# Mutating a minibinder against an MqsR family toxin

The target is a type II toxin-antitoxin system MqsR family toxin from Coriobacteriales, and the binder is a helical protein of 72 residues.

Target sequence: MGRERRRPTYSLATAKALAASGEISMNRRIRTFVKNRTDWVNASDFIRKLFEAADEAHFSKSMDLDIIPGTWADVYKIPFDGETWYVKFFIEGDAVRLNVLSANWDGYIH

Starting binder sequence: EEAFLDALADYLARNPEEIEEEVEKLDLTDDQREGIYYFLNKLEMYYDSGGSPEARRKAARAFLDFLERIRQ

Backbone model:
């Protein structure tokens, strides 16, 4: 049972800095999607560049996650590399790691 | 039980591609799949980092607890 709200939980600037420094955690589903659906060879490079392209205007929502009780995630819809990307993430700890939960084309049905 | 959690943690860490294929076949929401993949990645990280057997069991327990929450 997830709640949503219309304001970011995390600083986008912090998320961009973590991505740029390589402090990125992403699951196999994301790596597979990038490998199979884009020309990008390295998924971490893809995520770094995706977050470089992110802007505050791309913010969609923040949502309550059941996967880690009490954790909120931010959703952005980012125009990048010819597509609009649905990206969901949270920042682990005190700005320690960018956890990317989802990254796929907006509206993609798995 | 510790023996069950040990076996589960080991199985999940050693079979990521097979588990991914099975998860994609299940009738789950995208958020539910996302949660499963999050916990599988966490477990993989614990094994790669040489985490203790207790840490691995804790990660496996967290995964089972999540599965129970989405089963409701």
């Amino acid at each position: 049972m997830g709640r949503e709200r219309r304001r970011p939980t995390y600083s986008l600037a912090t998320a961009k800095a973590l991505a740029a420094s390589g402090e990125i955690s992403m699951n196999r589903r994301i790596r597979t999607f990038v490998k199979n659906r884009t020309d990008w060879v390295n998924a971490s490079d893809f995520i770094r560049k995706l977050f470089e392209a992110a802007d505050e205007a791309h913010f969609s929502k923040s949502m309550d996650l059941d996967i880690i009780p009490g954790t909120w995630a931010d959703v952005y819809k980012i125009p990048f590399d010819g597509e609009t990307w649905y990206v969901k993430f949270f920042i682990e700890g005190d700005a320690v790691r960018l956890n990317v939960l989802s990254a796929n084309w907006d509206g993609y049905i798995h | 039980e510790e023996a069950f959690l040990d076996a589960l943690a080991d199985y999940l860490a050693r079979n990521p591609e097979e588990i991914e294929e099975e998860v994609e076949k299940l009738d789950l929401t995208d958020d539910q799949r996302e949660g499963i993949y999050y916990f599988l990645n966490k477990l993989e990280m614990y094994y790669d980092s040489g985490g203790s057997p207790e840490a691995r069991r804790k990660a496996a327990r967290a995964f089972l607890d999540f599965l129970e929450r989405i089963r409701q």

The site has a basic helical patch around target Arg28 and Arg29, strands carrying Lys88, Phe90 and Leu101, and loops carrying Asn27 and Ile67. The binder lays helix 2 across it, with helices 1 and 3 on the flanks. All structures and effects described here are model predictions, and none has been checked by experiment. Each step mutates the best design so far, called the reference.

## 1. E17I/E34W

With E17I/E34W introduced, predicted affinity falls sharply, and the reference is kept. Binder Glu17 only grazes target Arg28, whereas Glu34 in helix 2 forms a salt bridge with target Lys88, hydrogen-bonds to Ser102 and rests against Leu101. The mutant cannot be placed reliably on the target. A bulky, uncharged indole at that polar position is a plausible cause, although the mutations are not separated.

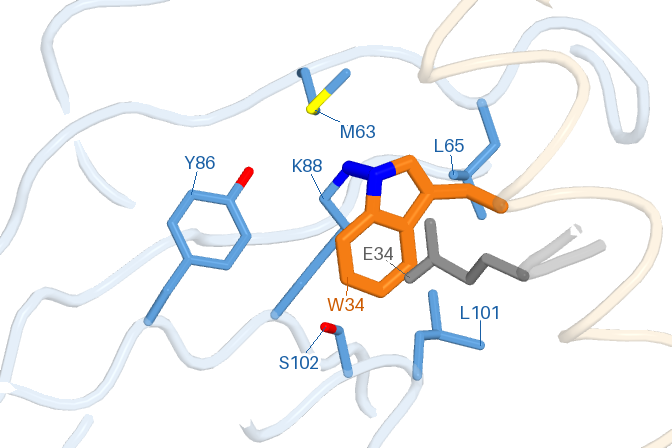
E34W near target Lys88, Leu101 and Ser102, with the old side chain in gray, the new one in orange and target residues in blue. These views use one predicted model apiece and draw its polar contacts as dashes; some don't hold up in repeat predictions, and the text doesn't count them.

## 2. R33K/F66Y

Following R33K/F66Y, the binder is predicted to bind much more tightly and becomes the reference. Binder Arg33 presses against the similarly charged target Arg29, which Lys33 hardly reaches. In helix 3, Tyr66 keeps the phenylalanine's contact with target Ile67 and extends it to target Asp66. Less repulsion and broader packing may both contribute.

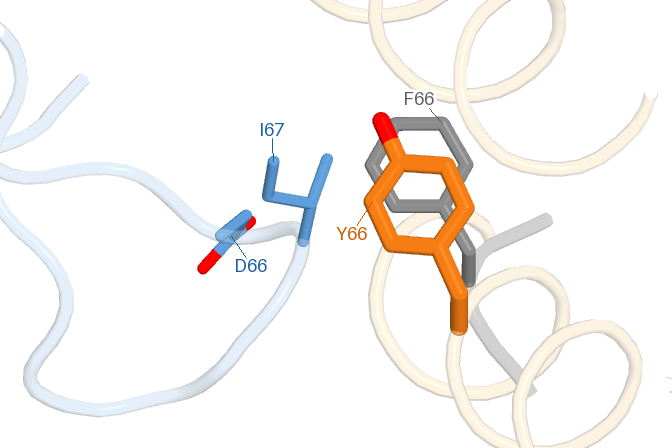
F66Y beside target Asp66 and Ile67.

## 3. I70E

For I70E, the prediction shows no real departure from the reference, which stays. Binder Ile70 in helix 3 skims target Asp66, and Glu70 brings a second negative charge near it. Some contacts shift elsewhere, but this peripheral position appears to tolerate the mismatch.

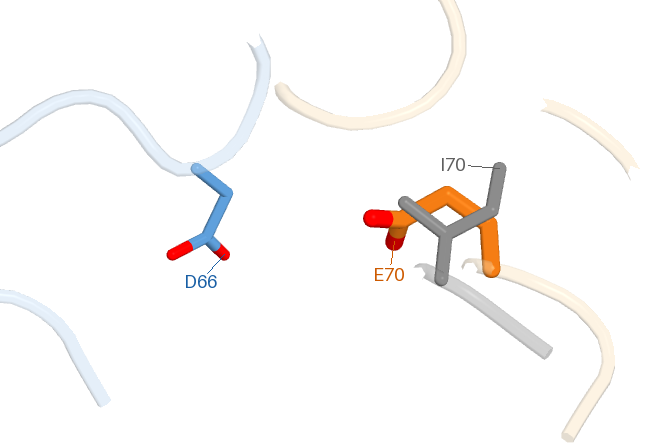
I70E beside target Asp66.

## 4. E24R/Y38L

E24R/Y38L is flagged as a large predicted loss of affinity and is discarded. In the reference, binder Glu24 pairs with target Arg29, and Tyr38 covers the hydrophobic patch of target Ile67, Phe90 and Leu101. The mutant yields no dependable model of the complex. Arginine would repel Arg29 and leucine would cover less of the patch, so either could be responsible.

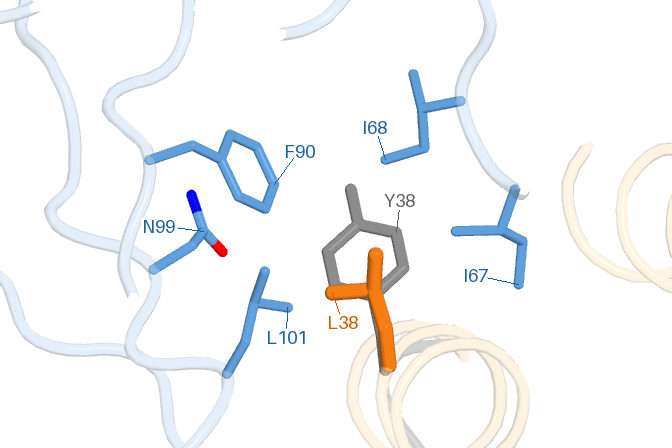
Y38L at the patch formed by target Ile67, Phe90 and Leu101.

## 5. M45E

Checked computationally, M45E looks like an upgrade in binding and becomes the reference. Binder Met45 in helix 2 makes only glancing contact with target Ser25 and Arg97. Glu45 accepts a hydrogen bond from the serine and forms a salt bridge with the arginine. The carboxylate seems to suit this polar spot better than a thioether, even though binder Lys42 now also lies near Arg97.

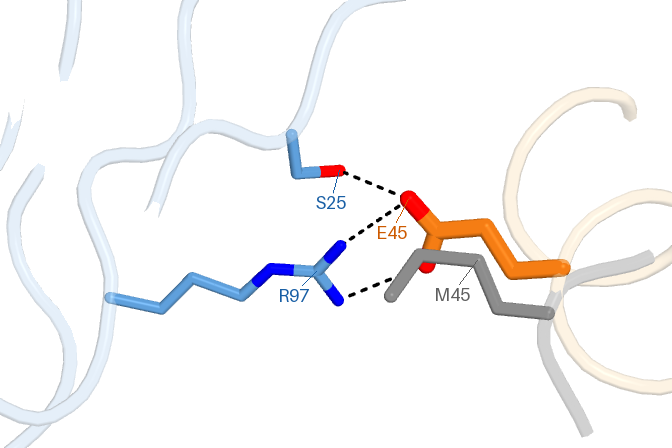
M45E beside target Ser25 and Arg97.

## 6. E17L/E34Q

Against the reference, E17L/E34Q is expected to lose on binding, and it is not kept. Binder Leu17 replaces a salt bridge to target Arg28 with simple packing. Gln34 stays against target Leu101 and Ser102, but its salt bridge to Lys88 becomes a hydrogen bond. Both mutations remove a negative charge facing a basic residue, which may explain the decline.

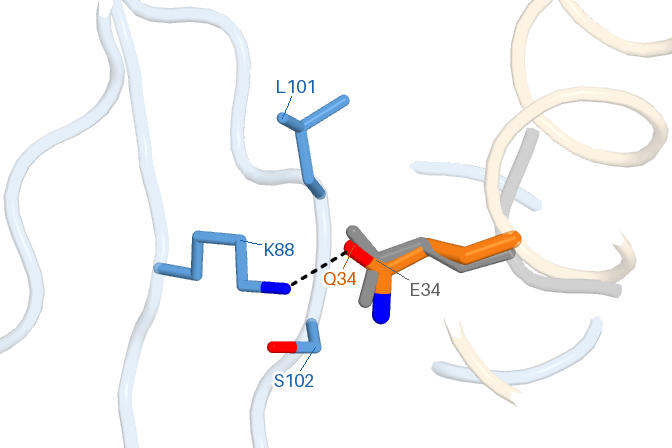
E34Q beside target Lys88, Leu101 and Ser102.

## 7. K33D/N41M

With K33D/N41M introduced, computed affinity falls, and the reference stands. Binder Asp33 gains a salt bridge to target Arg29. Met41 gives up the asparagine's hydrogen bond to target Ser25 and spreads over Ser25, Met26, Asn27, Asn99 and Leu101. The binder shifts, and its Glu17, Asp30 and Asp31 lose their salt bridges to target Arg28, Arg29 and Lys88, respectively. The new contacts apparently fail to compensate.

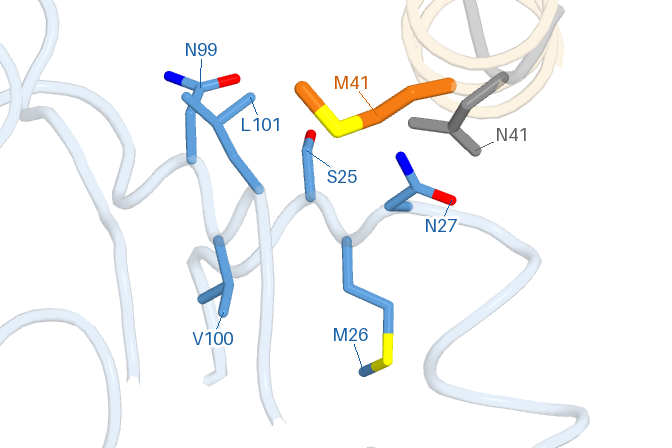
N41M among target Ser25, Met26, Asn27, Asn99 and Leu101.

## 8. E34Q

Following E34Q alone, the binder is predicted to bind less tightly, so Glu34 stays. Binder Gln34 still touches target Lys88 and Leu101 and hydrogen-bonds to the lysine, but the salt bridge and the hydrogen bond to Ser102 are gone. Since the two side chains are nearly the same size, the charge is probably what matters. This mutation could by itself account for the decline in step 6.

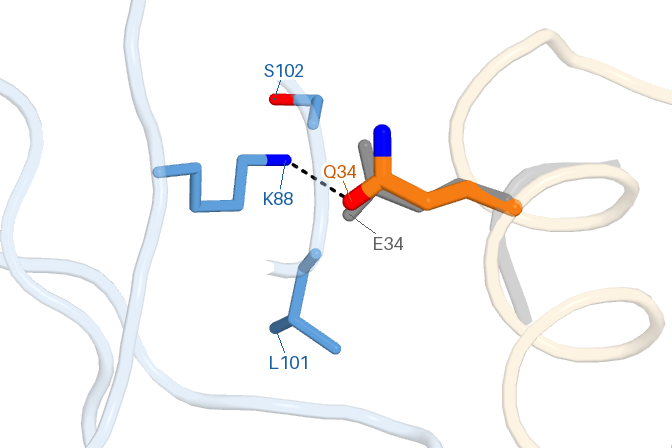
E34Q as a single mutation, beside target Lys88, Leu101 and Ser102.

## 9. E24K/N41K

For E24K/N41K, predicted affinity declines from the reference, and the pair is dropped. Binder Lys24 puts a positive charge against target Arg29, where the glutamate formed a salt bridge. Lys41 touches target Met26 and Asn27, but loses the hydrogen bond to Ser25 and approaches target Arg31. Both lysines are likely to be repelled by this basic surface.

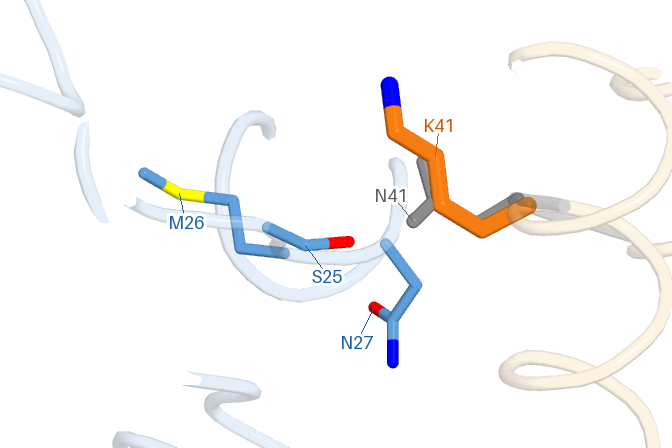
N41K beside target Ser25, Met26 and Asn27.

## 10. E45R/I70E

E45R/I70E is flagged as a large computed loss of affinity and is not adopted. Binder Arg45 still hydrogen-bonds to target Ser25, but now lies against Arg97 with the same charge. Glu70, like the isoleucine, makes little contact with target Asp66. Because I70E was neutral on an earlier reference in step 3, the charge reversal at position 45 is the likelier cause.

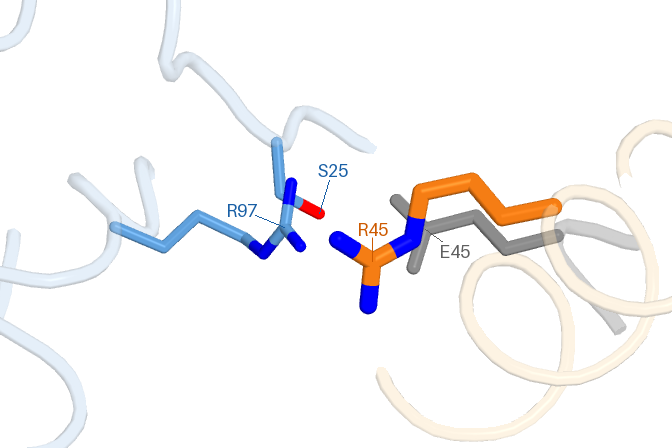
E45R beside target Ser25 and Arg97.

## 11. E44R

In the model, E44R leaves binding about even, and the reference is unchanged. Binder Glu44 in helix 2 only brushes target Arg28 in this reference. Arg44 sits near target Arg31, while binder Glu20 picks up a salt bridge with Arg28. That new pair may offset any repulsion, or position 44 may simply contribute little here.

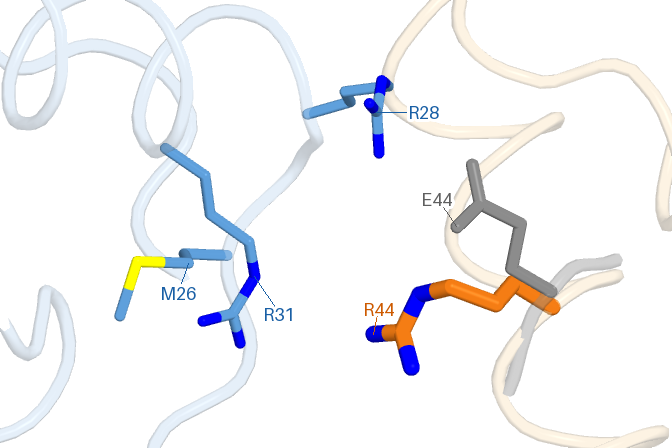
E44R near target Met26, Arg28 and Arg31.

## 12. N41K/R69I

Against the reference, N41K/R69I is expected to lose heavily on binding, and it is set aside. Binder Lys41 again forfeits the hydrogen bond to target Ser25 and nears target Arg31. In helix 3, binder Arg69 donates hydrogen bonds to the backbone of target Asp66 and Ile67, whereas Ile69 cannot and makes no lasting contact. Polar anchors are thus lost on two helices, and their shares of the effect are unresolved.

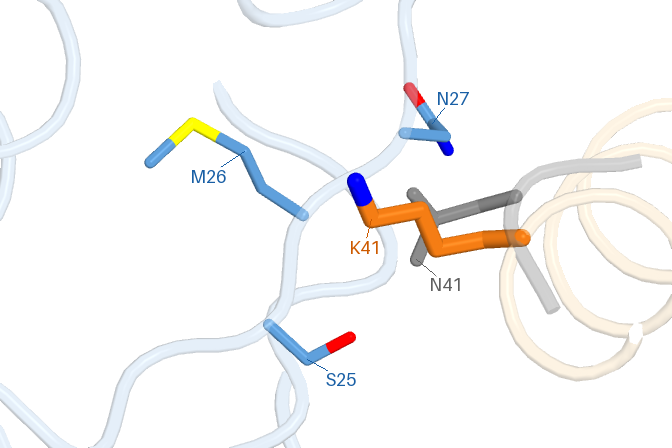
N41K near target Ser25, Met26 and Asn27.

## 13. D30A/E45D

With D30A/E45D introduced, modelled affinity falls, and the reference is retained. Binder Ala30 loses the aspartate's salt bridge to target Arg29 and has no consistent partner. Asp45 keeps the salt bridge to target Arg97 but not the hydrogen bond to Ser25, perhaps because it is one carbon shorter than glutamate. Either loss could explain the result.

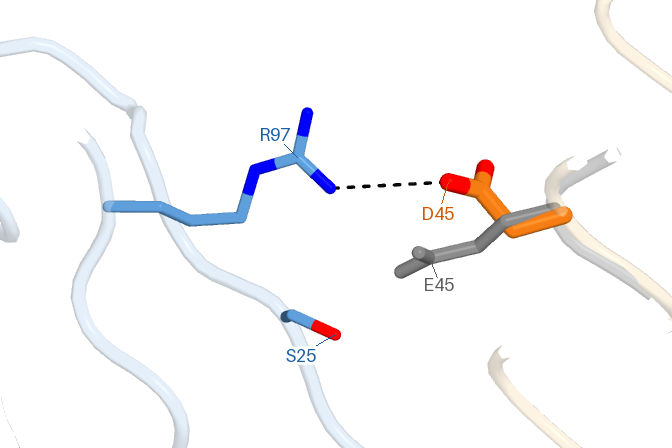
E45D beside target Ser25 and Arg97.

## 14. P16F/E45K

Following P16F/E45K, the binder is predicted to bind less tightly, and neither mutation is kept. Binder Pro16 in helix 1 rests against target Arg28, which Phe16 scarcely meets. Lys45 loses the bonds to target Ser25 and Arg97 and only skims target Ile24 and Ser25. The decline fits a preference for an acid at position 45, although P16F may contribute.

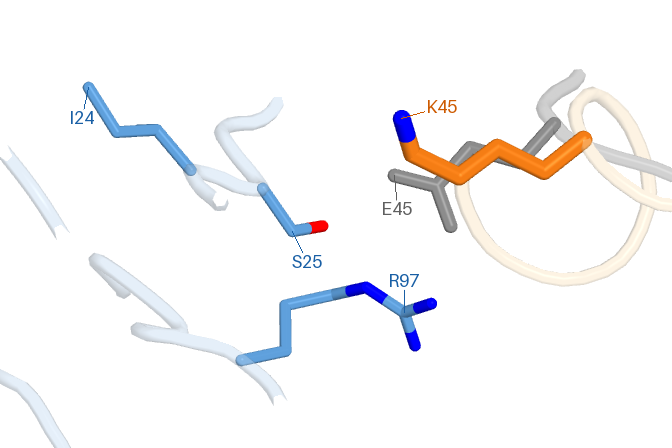
E45K near target Ile24, Ser25 and Arg97.

## 15. P16A/R56K

For P16A/R56K, the prediction is a large improvement over the reference, which this design replaces. Binder Ala16 has less contact with target Arg28 than the proline did, and position 56 in helix 3 stays off the target before and after. Elsewhere, binder Glu20 takes over the salt bridge to Arg28 from Glu17, and Asn41 gains a hydrogen bond to the backbone of target Met26. Removing the proline may let helix 1 settle differently, but the mutated residues' own contacts do not explain the gain, and neither is tested alone.

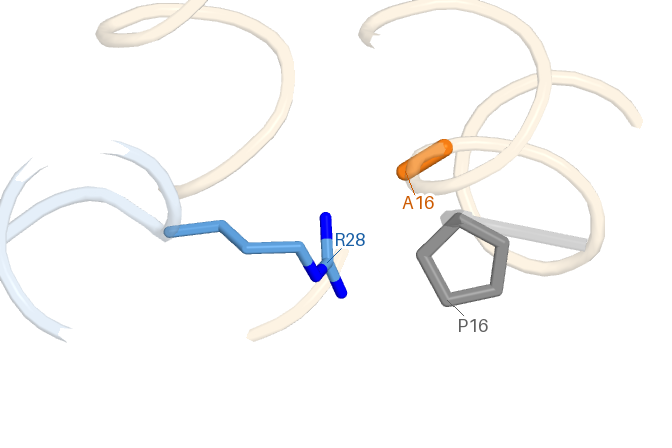
P16A beside target Arg28, with the old binder laid onto the new pose.

## 16. E17N/K42E

E17N/K42E is flagged as a large predicted loss of affinity and is discarded. Binder Asn17 lies against target Arg28 much as the glutamate does. Lys42 in helix 2, although close to target Arg97, forms a salt bridge with Glu92 and a hydrogen bond with Asn99. Glu42 pairs with Arg97 instead, but faces the negative Glu92 and loses the bond to Asn99. With Glu45 already serving Arg97, this is plausibly a poor trade, though E17N is not excluded.

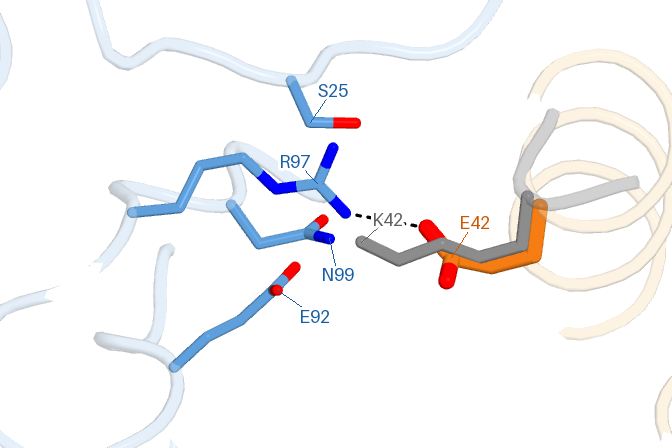
K42E among target Glu92, Arg97 and Asn99.

## 17. L12A/G51A

Checked computationally, L12A/G51A makes no appreciable difference to binding, and the reference stays. Binder position 12 in helix 1 and position 51 in a loop have no persistent contact with the target before or after mutation, consistent with the neutral result.

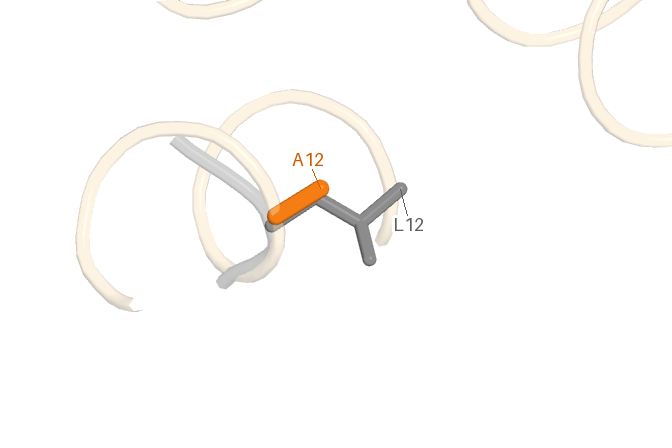
L12A, with no target residue close enough to be drawn.

## 18. D31N/Y37E

Against the reference, D31N/Y37E is expected to bind far more weakly, and it is not carried forward. Binder Asn31 loses the aspartate's salt bridge to target Lys88. Tyr37 lies across target Asn27 and Arg29, while Glu37 keeps contact with Asn27 and forms a salt bridge with Arg29. That arginine already has acidic partners, so another may not repay the loss of the aromatic ring and the Lys88 pairing.

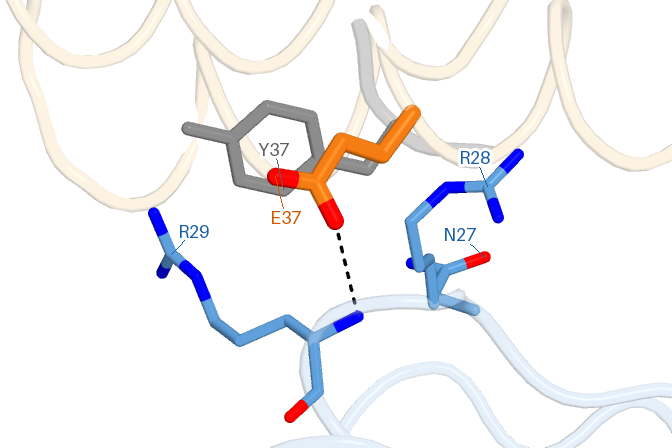
Y37E beside target Asn27, Arg28 and Arg29.

## Final design

The best design comes from step 15 and carries P16A/R33K/M45E/R56K/F66Y. It is predicted to bind far better than the starting binder, and its interface is modelled with confidence.

Final binder sequence: EEAFLDALADYLARNAEEIEEEVEKLDLTDDQKEGIYYFLNKLEEYYDSGGSPEAKRKAARAFLDYLERIRQ

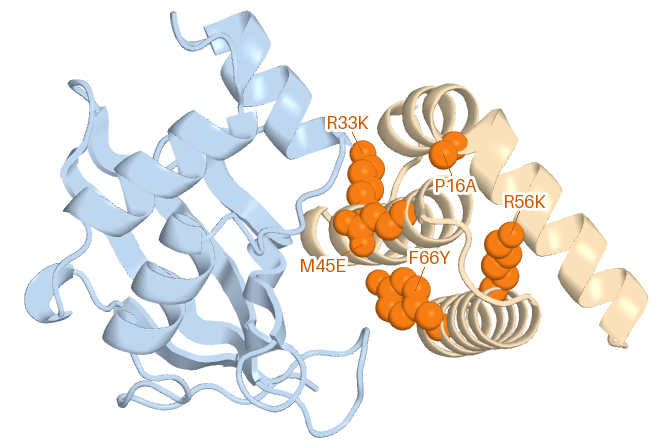
The final complex, with the target in pale blue, the binder in pale orange and side chains that differ from the start as orange spheres.

## What the target wants from a binder

The predictions favor acids on helix 2 facing the target's basic strand residues. Single mutations support binder Glu34 against target Lys88 and Ser102, and Glu45 against target Ser25 and Arg97. The remaining preferences are less certain because they rest on paired mutations and modelled contacts. They include binder Glu20 facing target Arg28, Glu24 and Asp30 facing Arg29, and Asp31 facing Lys88.

The favored binder also has aromatic rings at position 37, over target Asn27 and Arg29, and at positions 38 and 66, around target Ile67. Binder Asn41 supplies a small polar side chain for target Ser25 and Met26. Positive charge fits where it has a specific partner, as with binder Lys42 at target Glu92 and Arg69 at the backbone of target Asp66 and Ile67. Ala16, Lys33 and Lys56 belong to favored pairs, but their individual roles are unknown.

The predictions argue against neutralizing binder position 34, placing basic residues at 24, 41 or 45, and giving up established contacts for a new salt bridge. Binder positions 12, 44, 51 and 70 tolerate the substitutions tried, with no predicted gain.